# Shaping a nanobody against a streptococcal DUF960 protein

A phenylalanine sits among the β-strands of a DUF960 domain-containing protein from Streptococcus, with glutamates and a short alanine-rich loop nearby. This patch is the target of the nanobody examined here. All the structures and outcomes that follow are computed predictions, and none comes from an experiment.

Target sequence: MRELYSLEKKWIKLMLKADFKGKKIITEQLSNAYVVSEEIARGFASIKLGTFTRIRYPFPERVPITMLVYIDDFKGYRPIEFLLHVVDGYVDELEIFDAAGFDIEDYSSIPLDNIKYQT

Starting nanobody: QLQLVESGGGLVQAGGSLRLSCTASGSAYYMGWFRQGPGKEREFVASINVSYGYIYYVDSVKGRFTISRDNAKNTLYLQMNSLKSEDTAVYYCAAFVLGGTSAFGHWGKGTRVTVSS

Predicted starting complex, target first:
Amino acid sequence: MRELYSLEKKWIKLMLKADFKGKKIITEQLSNAYVVSEEIARGFASIKLGTFTRIRYPFPERVPITMLVYIDDFKGYRPIEFLLHVVDGYVDELEIFDAAGFDIEDYSSIPLDNIKYQT
Amino acid sequence: QLQLVESGGGLVQAGGSLRLSCTASGSAYYMGWFRQGPGKEREFVASINVSYGYIYYVDSVKGRFTISRDNAKNTLYLQMNSLKSEDTAVYYCAAFVLGGTSAFGHWGKGTRVTVSS
């Protein structure tokens, strides 16, 4: 169990710029969030989250907000997607993957200047 | 679990066309085409976000290949025009299903495309 890194907090802050159903509750949960574990698998990263907040997200959406960070390199124009998973009413996972299935070699190098949201 | 079955591969002359199909047994977040040429690593060709319809291509196939999907049939297509010898590969259909342990974690067995000069 650890606190979120500053980079992880930056990503979450950017995701919370979007307007989406239940944002107030999700924001509260994320303000008290901690990291349970992380896993780098082929083609994605998984950051498992917990929260000390006891206010349950009451809606059925498993992924209430996705941030799409568009990049353009020799592999093509495509997004790196940041998915916030909510399970049993609580933030559960930040998942990061390249829409083309490539490994992400350096997460700190992801350029954060071309962002779109899905809700 | 999710099954992906490709068809439509074959032998075609350079400059020709071929259409690949992939039938899926269930839902996915992304579906895509990947290929592996002789002596090469598997590479991305094209993908589609199933719900939102966003489409992405590797630069080498833009303007020649078109990915599309028939939602009613759960079938993914790749229309390949202006084929070149470097397009020779085994083409794989792949799917990303949310909640799994990997992004593109479901793969078909592949269909071979050979482009003769």

Residues are numbered sequentially along each chain, not by an antibody scheme. At the start, binder Tyr29, Tyr30, Phe96 and Ala103 surround that phenylalanine, target Phe97. Each variant is compared with the parent sequence, meaning the best design so far.

## 1. Glutamine in place of Phe104

Binder Phe104, in CDR3 (the third antigen-binding loop), rests against target Gly101. With glutamine here, predicted affinity falls sharply, and no reliable binding pose emerges. A flat ring can lie close against a glycine's backbone, a fit that flexible, polar glutamine probably cannot match.

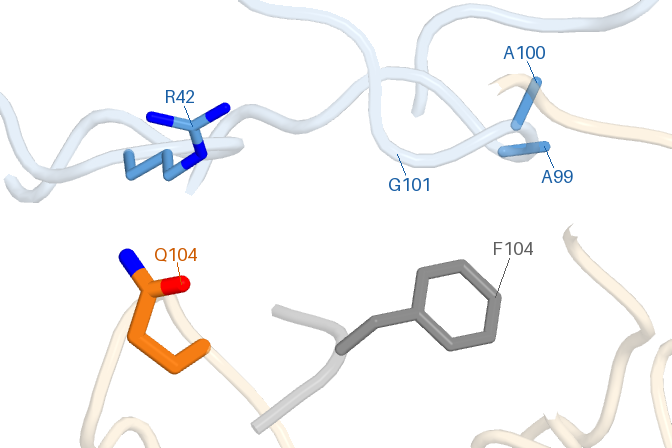
Glutamine (orange) in place of Phe104 (gray), laid onto the parent's pose, with target Arg42, Ala99, Ala100 and Gly101 in blue. Throughout, dashed lines are the polar contacts of just the one model drawn; the text follows the consensus of the predictions, so the two can differ.

## 2. Methionine in place of Tyr30

In CDR1, binder Tyr30 hydrogen-bonds to target Glu81 and also touches target Phe97 and Ala99. Methionine is expected to hurt badly, leaving the nanobody's placement uncertain. Although hydrophobic, it lacks both the ring and the hydroxyl, a combination this position seems to need.

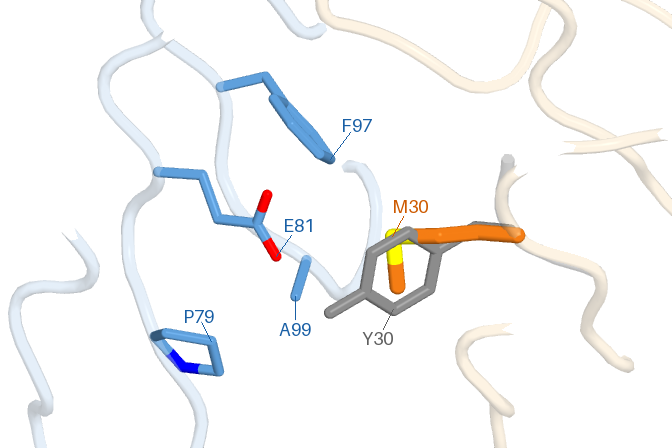
Methionine in place of Tyr30, laid onto the parent's pose, near target Glu81, Phe97 and Ala99.

## 3. Lysine in place of Tyr56

Binder Tyr56, at the edge of CDR2, hydrogen-bonds to target Tyr70 and lies against target Arg78, Pro79 and Ala99. Predicted affinity falls steeply with lysine, and the complex cannot be modelled with confidence. Losing the broad ring may be responsible, as may bringing a positive charge near the arginine.

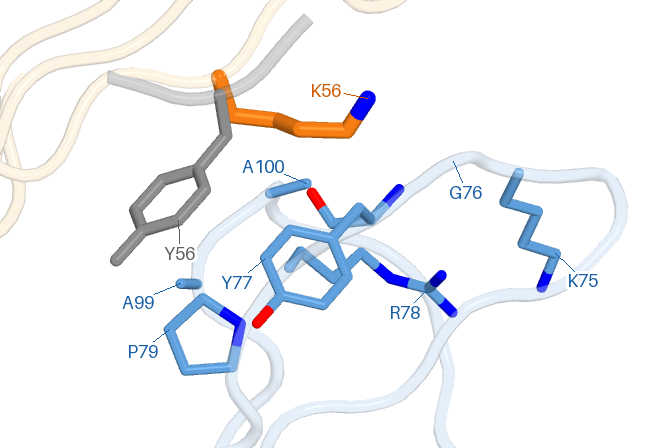
Lysine in place of Tyr56, near target Tyr77, Arg78, Pro79 and Ala99.

## 4. Tyrosine in place of Phe104

This substitution adds a hydroxyl to the binder ring that meets target Gly101. Predicted affinity rises, and Tyr104 joins the parent sequence. The ring keeps its contact and gains a hydrogen bond to the backbone of target Ala99. That probably suits a loop whose small residues leave the main chain accessible.

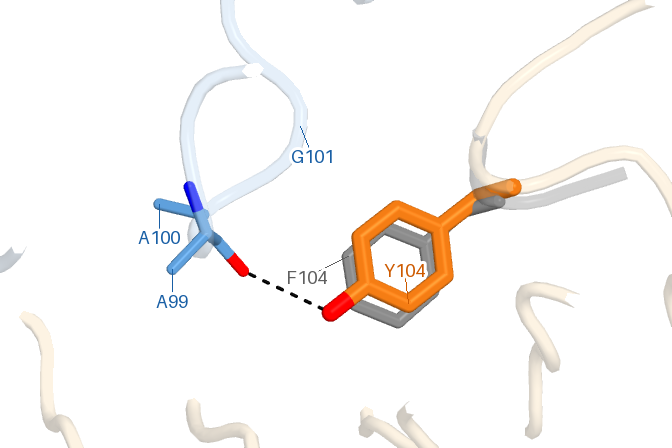
Tyrosine in place of Phe104, beside target Ala99, Ala100 and Gly101.

## 5. Histidine in place of Phe96

Binder Phe96, in CDR3, presses against target Glu95 and Phe97. Histidine is expected to help greatly and is carried forward. It still meets target Phe97 and now hydrogen-bonds to Glu95, so a compact polar ring seems a better neighbour for the carboxylate.

Elsewhere, binder Tyr54 gains contact with target Leu68 and Gln118, and binder Leu98 with target Arg62, while binder Ser102 leaves target Phe44. Some of the benefit may come from this resettling.

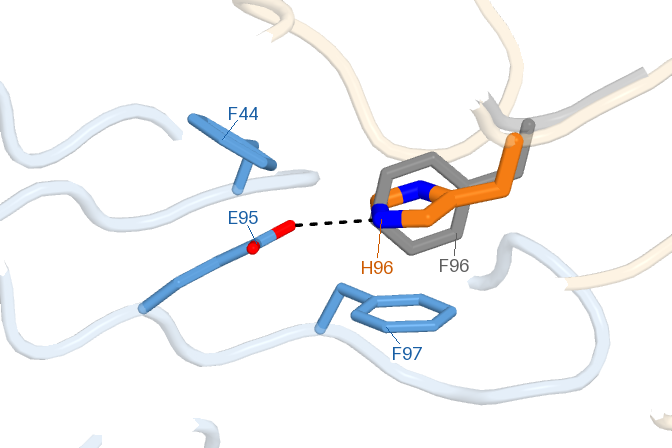
Histidine in place of Phe96, with target Phe44, Glu95 and Phe97.

## 6. Threonine in place of Leu98

Further along CDR3, binder Leu98 nestles against target Arg62, Val63 and His85. Threonine brings a large fall in predicted affinity. Of those partners it retains only His85, and binder Asn49 loses a hydrogen bond to target Gln118. Threonine is probably too short for the patch, and new contacts from binder His96 and Thr101 to target Phe44 and Glu39, respectively, do not compensate.

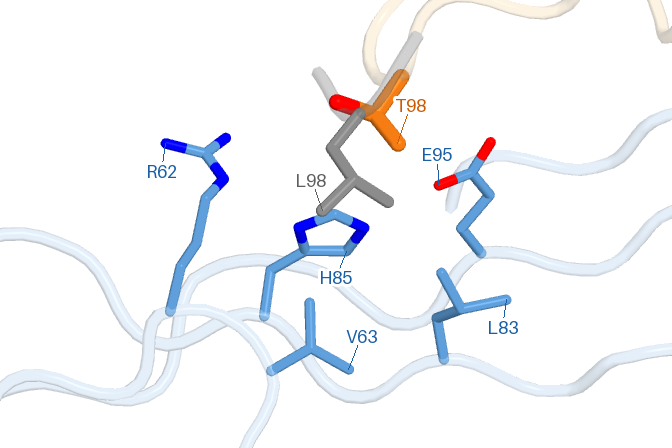
Threonine in place of Leu98, near target Arg62, Val63 and His85.

## 7. Tyrosine in place of His96

Binder His96 hydrogen-bonds to target Glu95 while touching target Phe97. With tyrosine, predicted affinity falls a long way, even though both interactions survive. Binder Ser47 loses its hydrogen bond to the backbone of target Ala99, and binder Tyr54 and Leu98 part from target Leu68 and Arg62, respectively, although binder Phe34 reaches target Ala100. Since phenylalanine also trails histidine, a larger ring here may shift the rest of the interface.

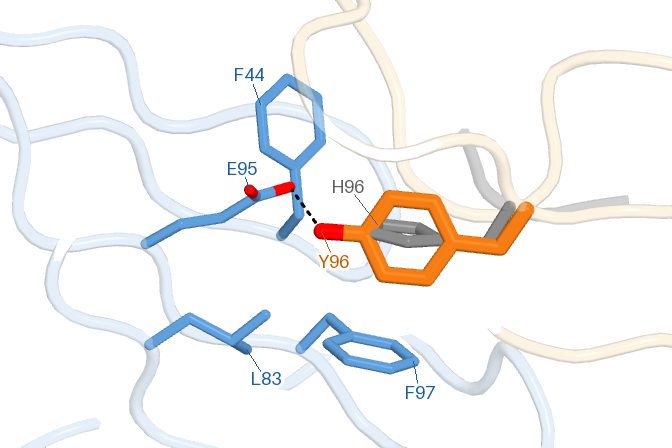
Tyrosine in place of His96, among target Phe44, Leu83, Glu95 and Phe97.

## 8. Alanine in place of Leu98

Alanine leaves a methyl group where binder Leu98 meets target Arg62, Val63 and His85. The substitution is expected to hurt severely, and it yields no dependable pose. Together with the threonine variant, this suggests that leucine's hydrophobic reach matters.

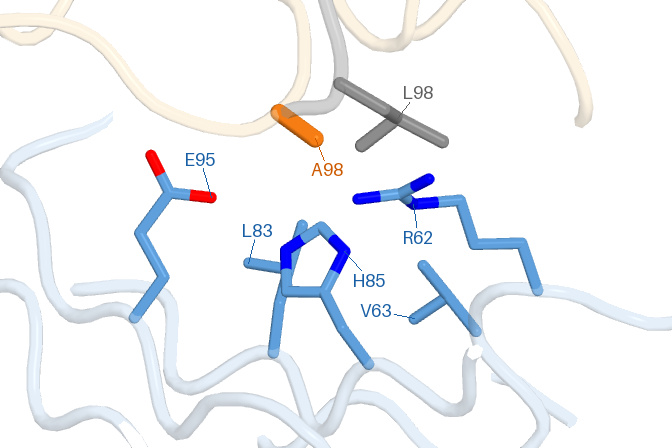
Alanine in place of Leu98, with target Arg62, Val63 and His85.

## 9. Arginine in place of Tyr30

Here a positive charge replaces the binder tyrosine that bonds to target Glu81 and covers target Phe97 and Ala99. Predicted affinity falls sharply. Arginine forms a salt bridge with Glu81 but gives up the ring's packing. Binder Tyr29 and Ser47 also lose hydrogen bonds to target Gln118 and Ala99, respectively, while binder Tyr52 picks up target Thr119. Pairing charges apparently cannot make up for a poorer fit.

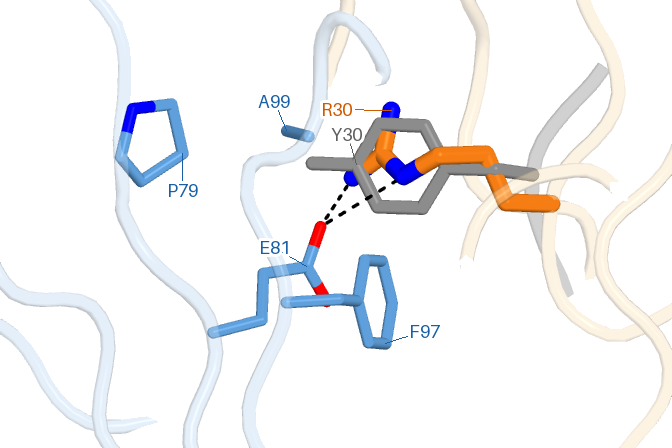
Arginine in place of Tyr30, near target Pro79, Glu81, Phe97 and Ala99.

## 10. Asparagine in place of Tyr54

In CDR2, binder Tyr54 leans on target Leu68 and Gln118. Asparagine is expected to help, and it enters the parent sequence. It trades that packing for a hydrogen bond to Gln118, while binder Asn49 loses its own bond to the same residue. A small polar group may suit the glutamine better than a bulky ring, though the contacts alone do not explain the net gain.

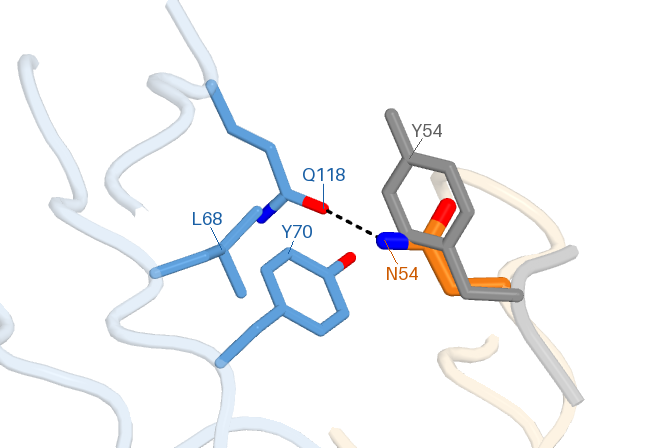
Asparagine in place of Tyr54, beside target Leu68, Tyr70 and Gln118.

## 11. Isoleucine in place of Tyr30

This variant puts a branched hydrocarbon where binder Tyr30 engages target Glu81, Phe97 and Ala99. Predicted affinity falls steeply. Isoleucine reaches only Phe97, and binder Ser47 again loses its bond to the target backbone. Binder Tyr29 gains a hydrogen bond to target Thr66 but loses its packing against Glu81. As with methionine and arginine, the likely problem is the absence of a hydroxyl-bearing ring.

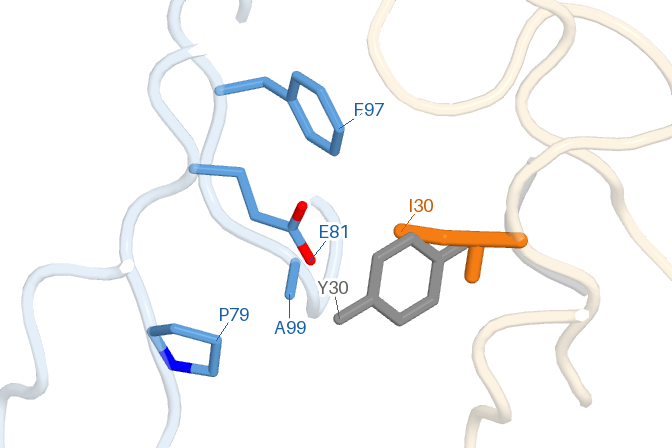
Isoleucine in place of Tyr30, with target Glu81, Phe97 and Ala99.

## 12. Leucine in place of Tyr29

Binder Tyr29 hydrogen-bonds to target Glu81 and Gln118, with its ring against target Leu83 and Phe97. Leucine is expected to hurt greatly. Only the Phe97 contact remains, which suggests that tyrosine's length and polar tip are needed to span these strands.

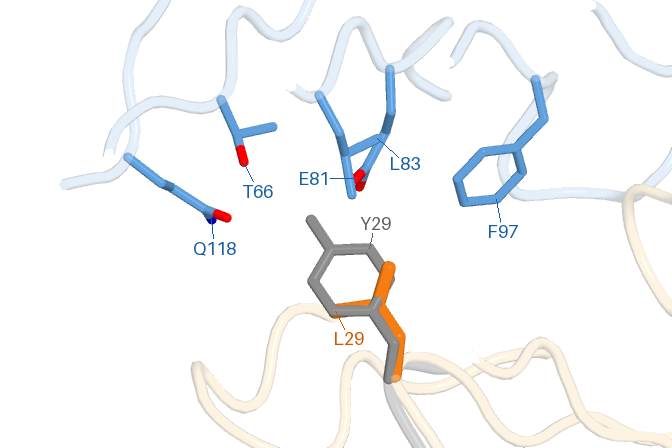
Leucine in place of Tyr29, among target Glu81, Leu83, Phe97 and Gln118.

## 13. Serine in place of Thr101

Binder Thr101, in CDR3, only grazes target Glu39 and Phe44. With serine, predicted affinity is essentially unchanged, so the parent sequence keeps threonine. Serine still brushes target Phe44, and the missing methyl group presumably contributes little.

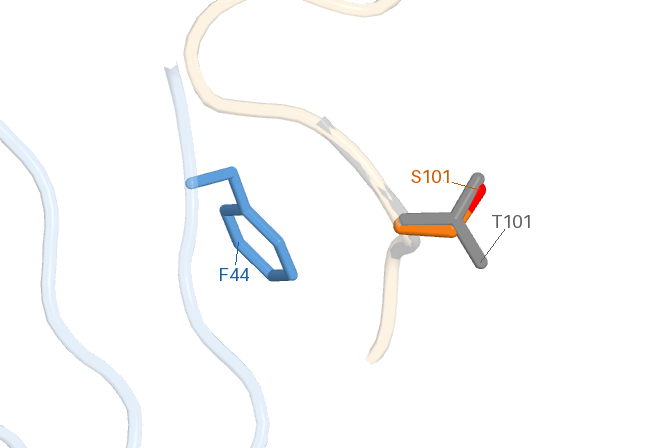
Serine in place of Thr101, near target Phe44.

## 14. Tryptophan in place of Tyr104

Binder Tyr104 lies along target Ala99 and Gly101 and bonds to the alanine's backbone. Predicted affinity falls with tryptophan. The larger ring keeps Gly101, and binder Ala103 gains target Phe44, but the ring's interactions with Ala99 disappear. As the comparison with phenylalanine suggests, tyrosine's advantage probably lies in its hydroxyl.

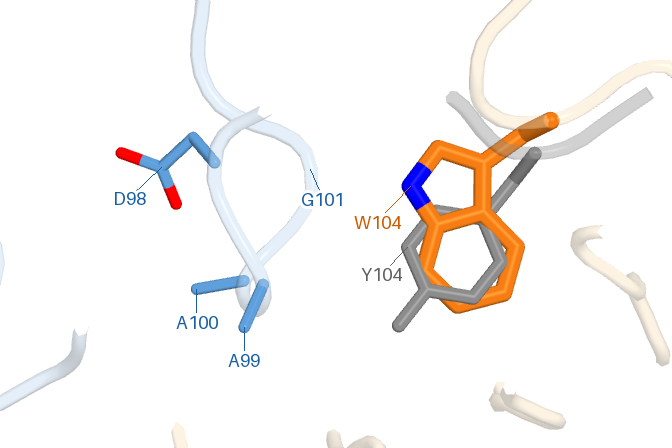
Tryptophan in place of Tyr104, beside target Asp98, Ala99, Ala100 and Gly101.

## 15. Aspartate in place of Asn54

Binder Asn54 hydrogen-bonds to target Gln118, and aspartate offers a similar shape with a negative charge. Predicted affinity holds about level, and asparagine stays. Aspartate keeps the bond, although binder Tyr29 loses its own to Gln118. Small size and hydrogen bonding appear to count for more here than charge.

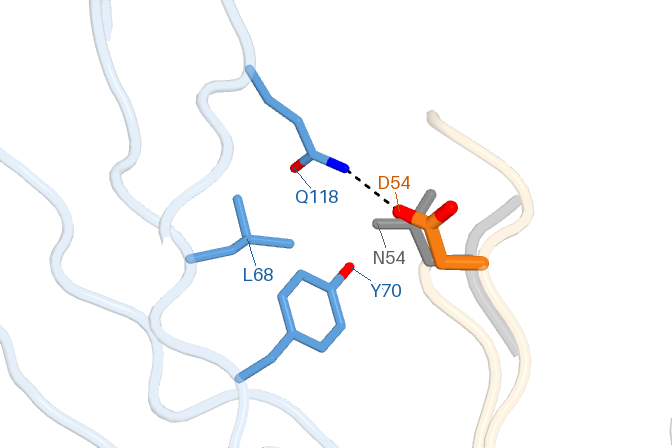
Aspartate in place of Asn54, with target Leu68, Tyr70 and Gln118.

## 16. Histidine in place of Gly99

Binder Gly99, in CDR3, makes only glancing contact with target Arg62 and His85. Histidine is expected to hurt. It meets Arg62 and hydrogen-bonds to target Glu93, but binder Leu98 loses its hold on the arginine. The new side chain may displace a more useful contact, or restrict a loop that relies on glycine's flexibility.

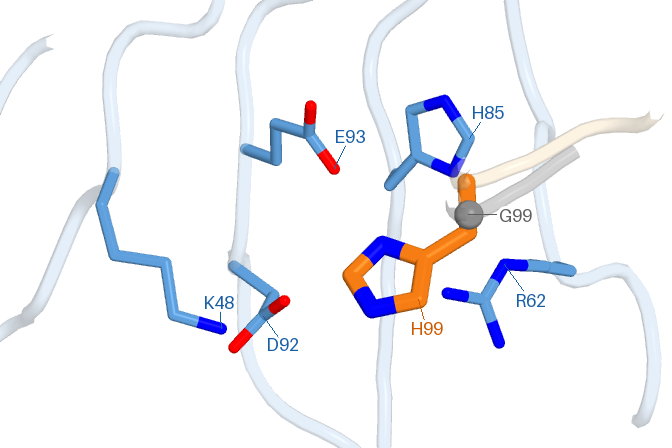
Histidine in place of Gly99, near target Arg62, His85 and Glu93.

## 17. Methionine in place of Thr101

Methionine lengthens the side chain where binder Thr101 skims target Glu39 and Phe44. Predicted affinity hardly moves, and threonine is retained. The methionine settles against target Glu39, Phe44 and Ser46, but the cost of ordering a flexible chain may cancel the added contact.

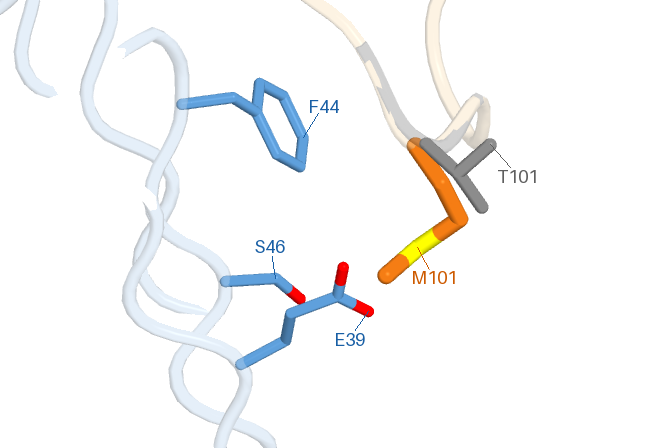
Methionine in place of Thr101, with target Glu39, Phe44 and Ser46.

## What this target wants from a binder

The best design of the series has asparagine in place of Tyr54, histidine in place of Phe96 and tyrosine in place of Phe104. Its predicted affinity is far above that of the start, and its interface is modelled with confidence.

Final nanobody: QLQLVESGGGLVQAGGSLRLSCTASGSAYYMGWFRQGPGKEREFVASINVSYGNIYYVDSVKGRFTISRDNAKNTLYLQMNSLKSEDTAVYYCAAHVLGGTSAYGHWGKGTRVTVSS

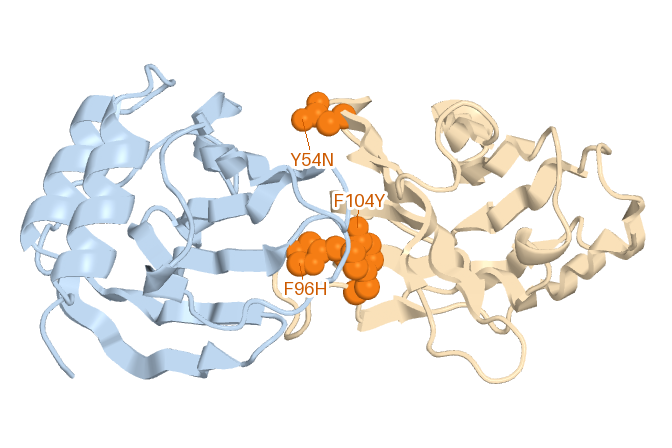
The final complex, with the target pale blue, the binder pale orange and the side chains that differ from the start as orange spheres.

The predictions favor a core of binder tyrosines that each combine packing with hydrogen bonding: Tyr29 and Tyr30 at target Glu81 and Phe97, Tyr56 at target Tyr70, and Tyr104 along the target loop at Ala99. They also favor histidine's compact polar ring at binder position 96 beside target Glu95, leucine's reach at 98, and a short polar side chain at 54 facing target Gln118. Binder Phe44, Ser47, Tyr52 and Ala103 also contact the target, but no variant tests them.

Binder position 101 accepts threonine, serine or methionine about equally. The predictions argue against replacing the core tyrosines, shortening Leu98, or adding bulk at binder positions 96, 99 and 104. Even a new salt bridge or hydrogen bond can leave predicted affinity lower when the surrounding contacts give way.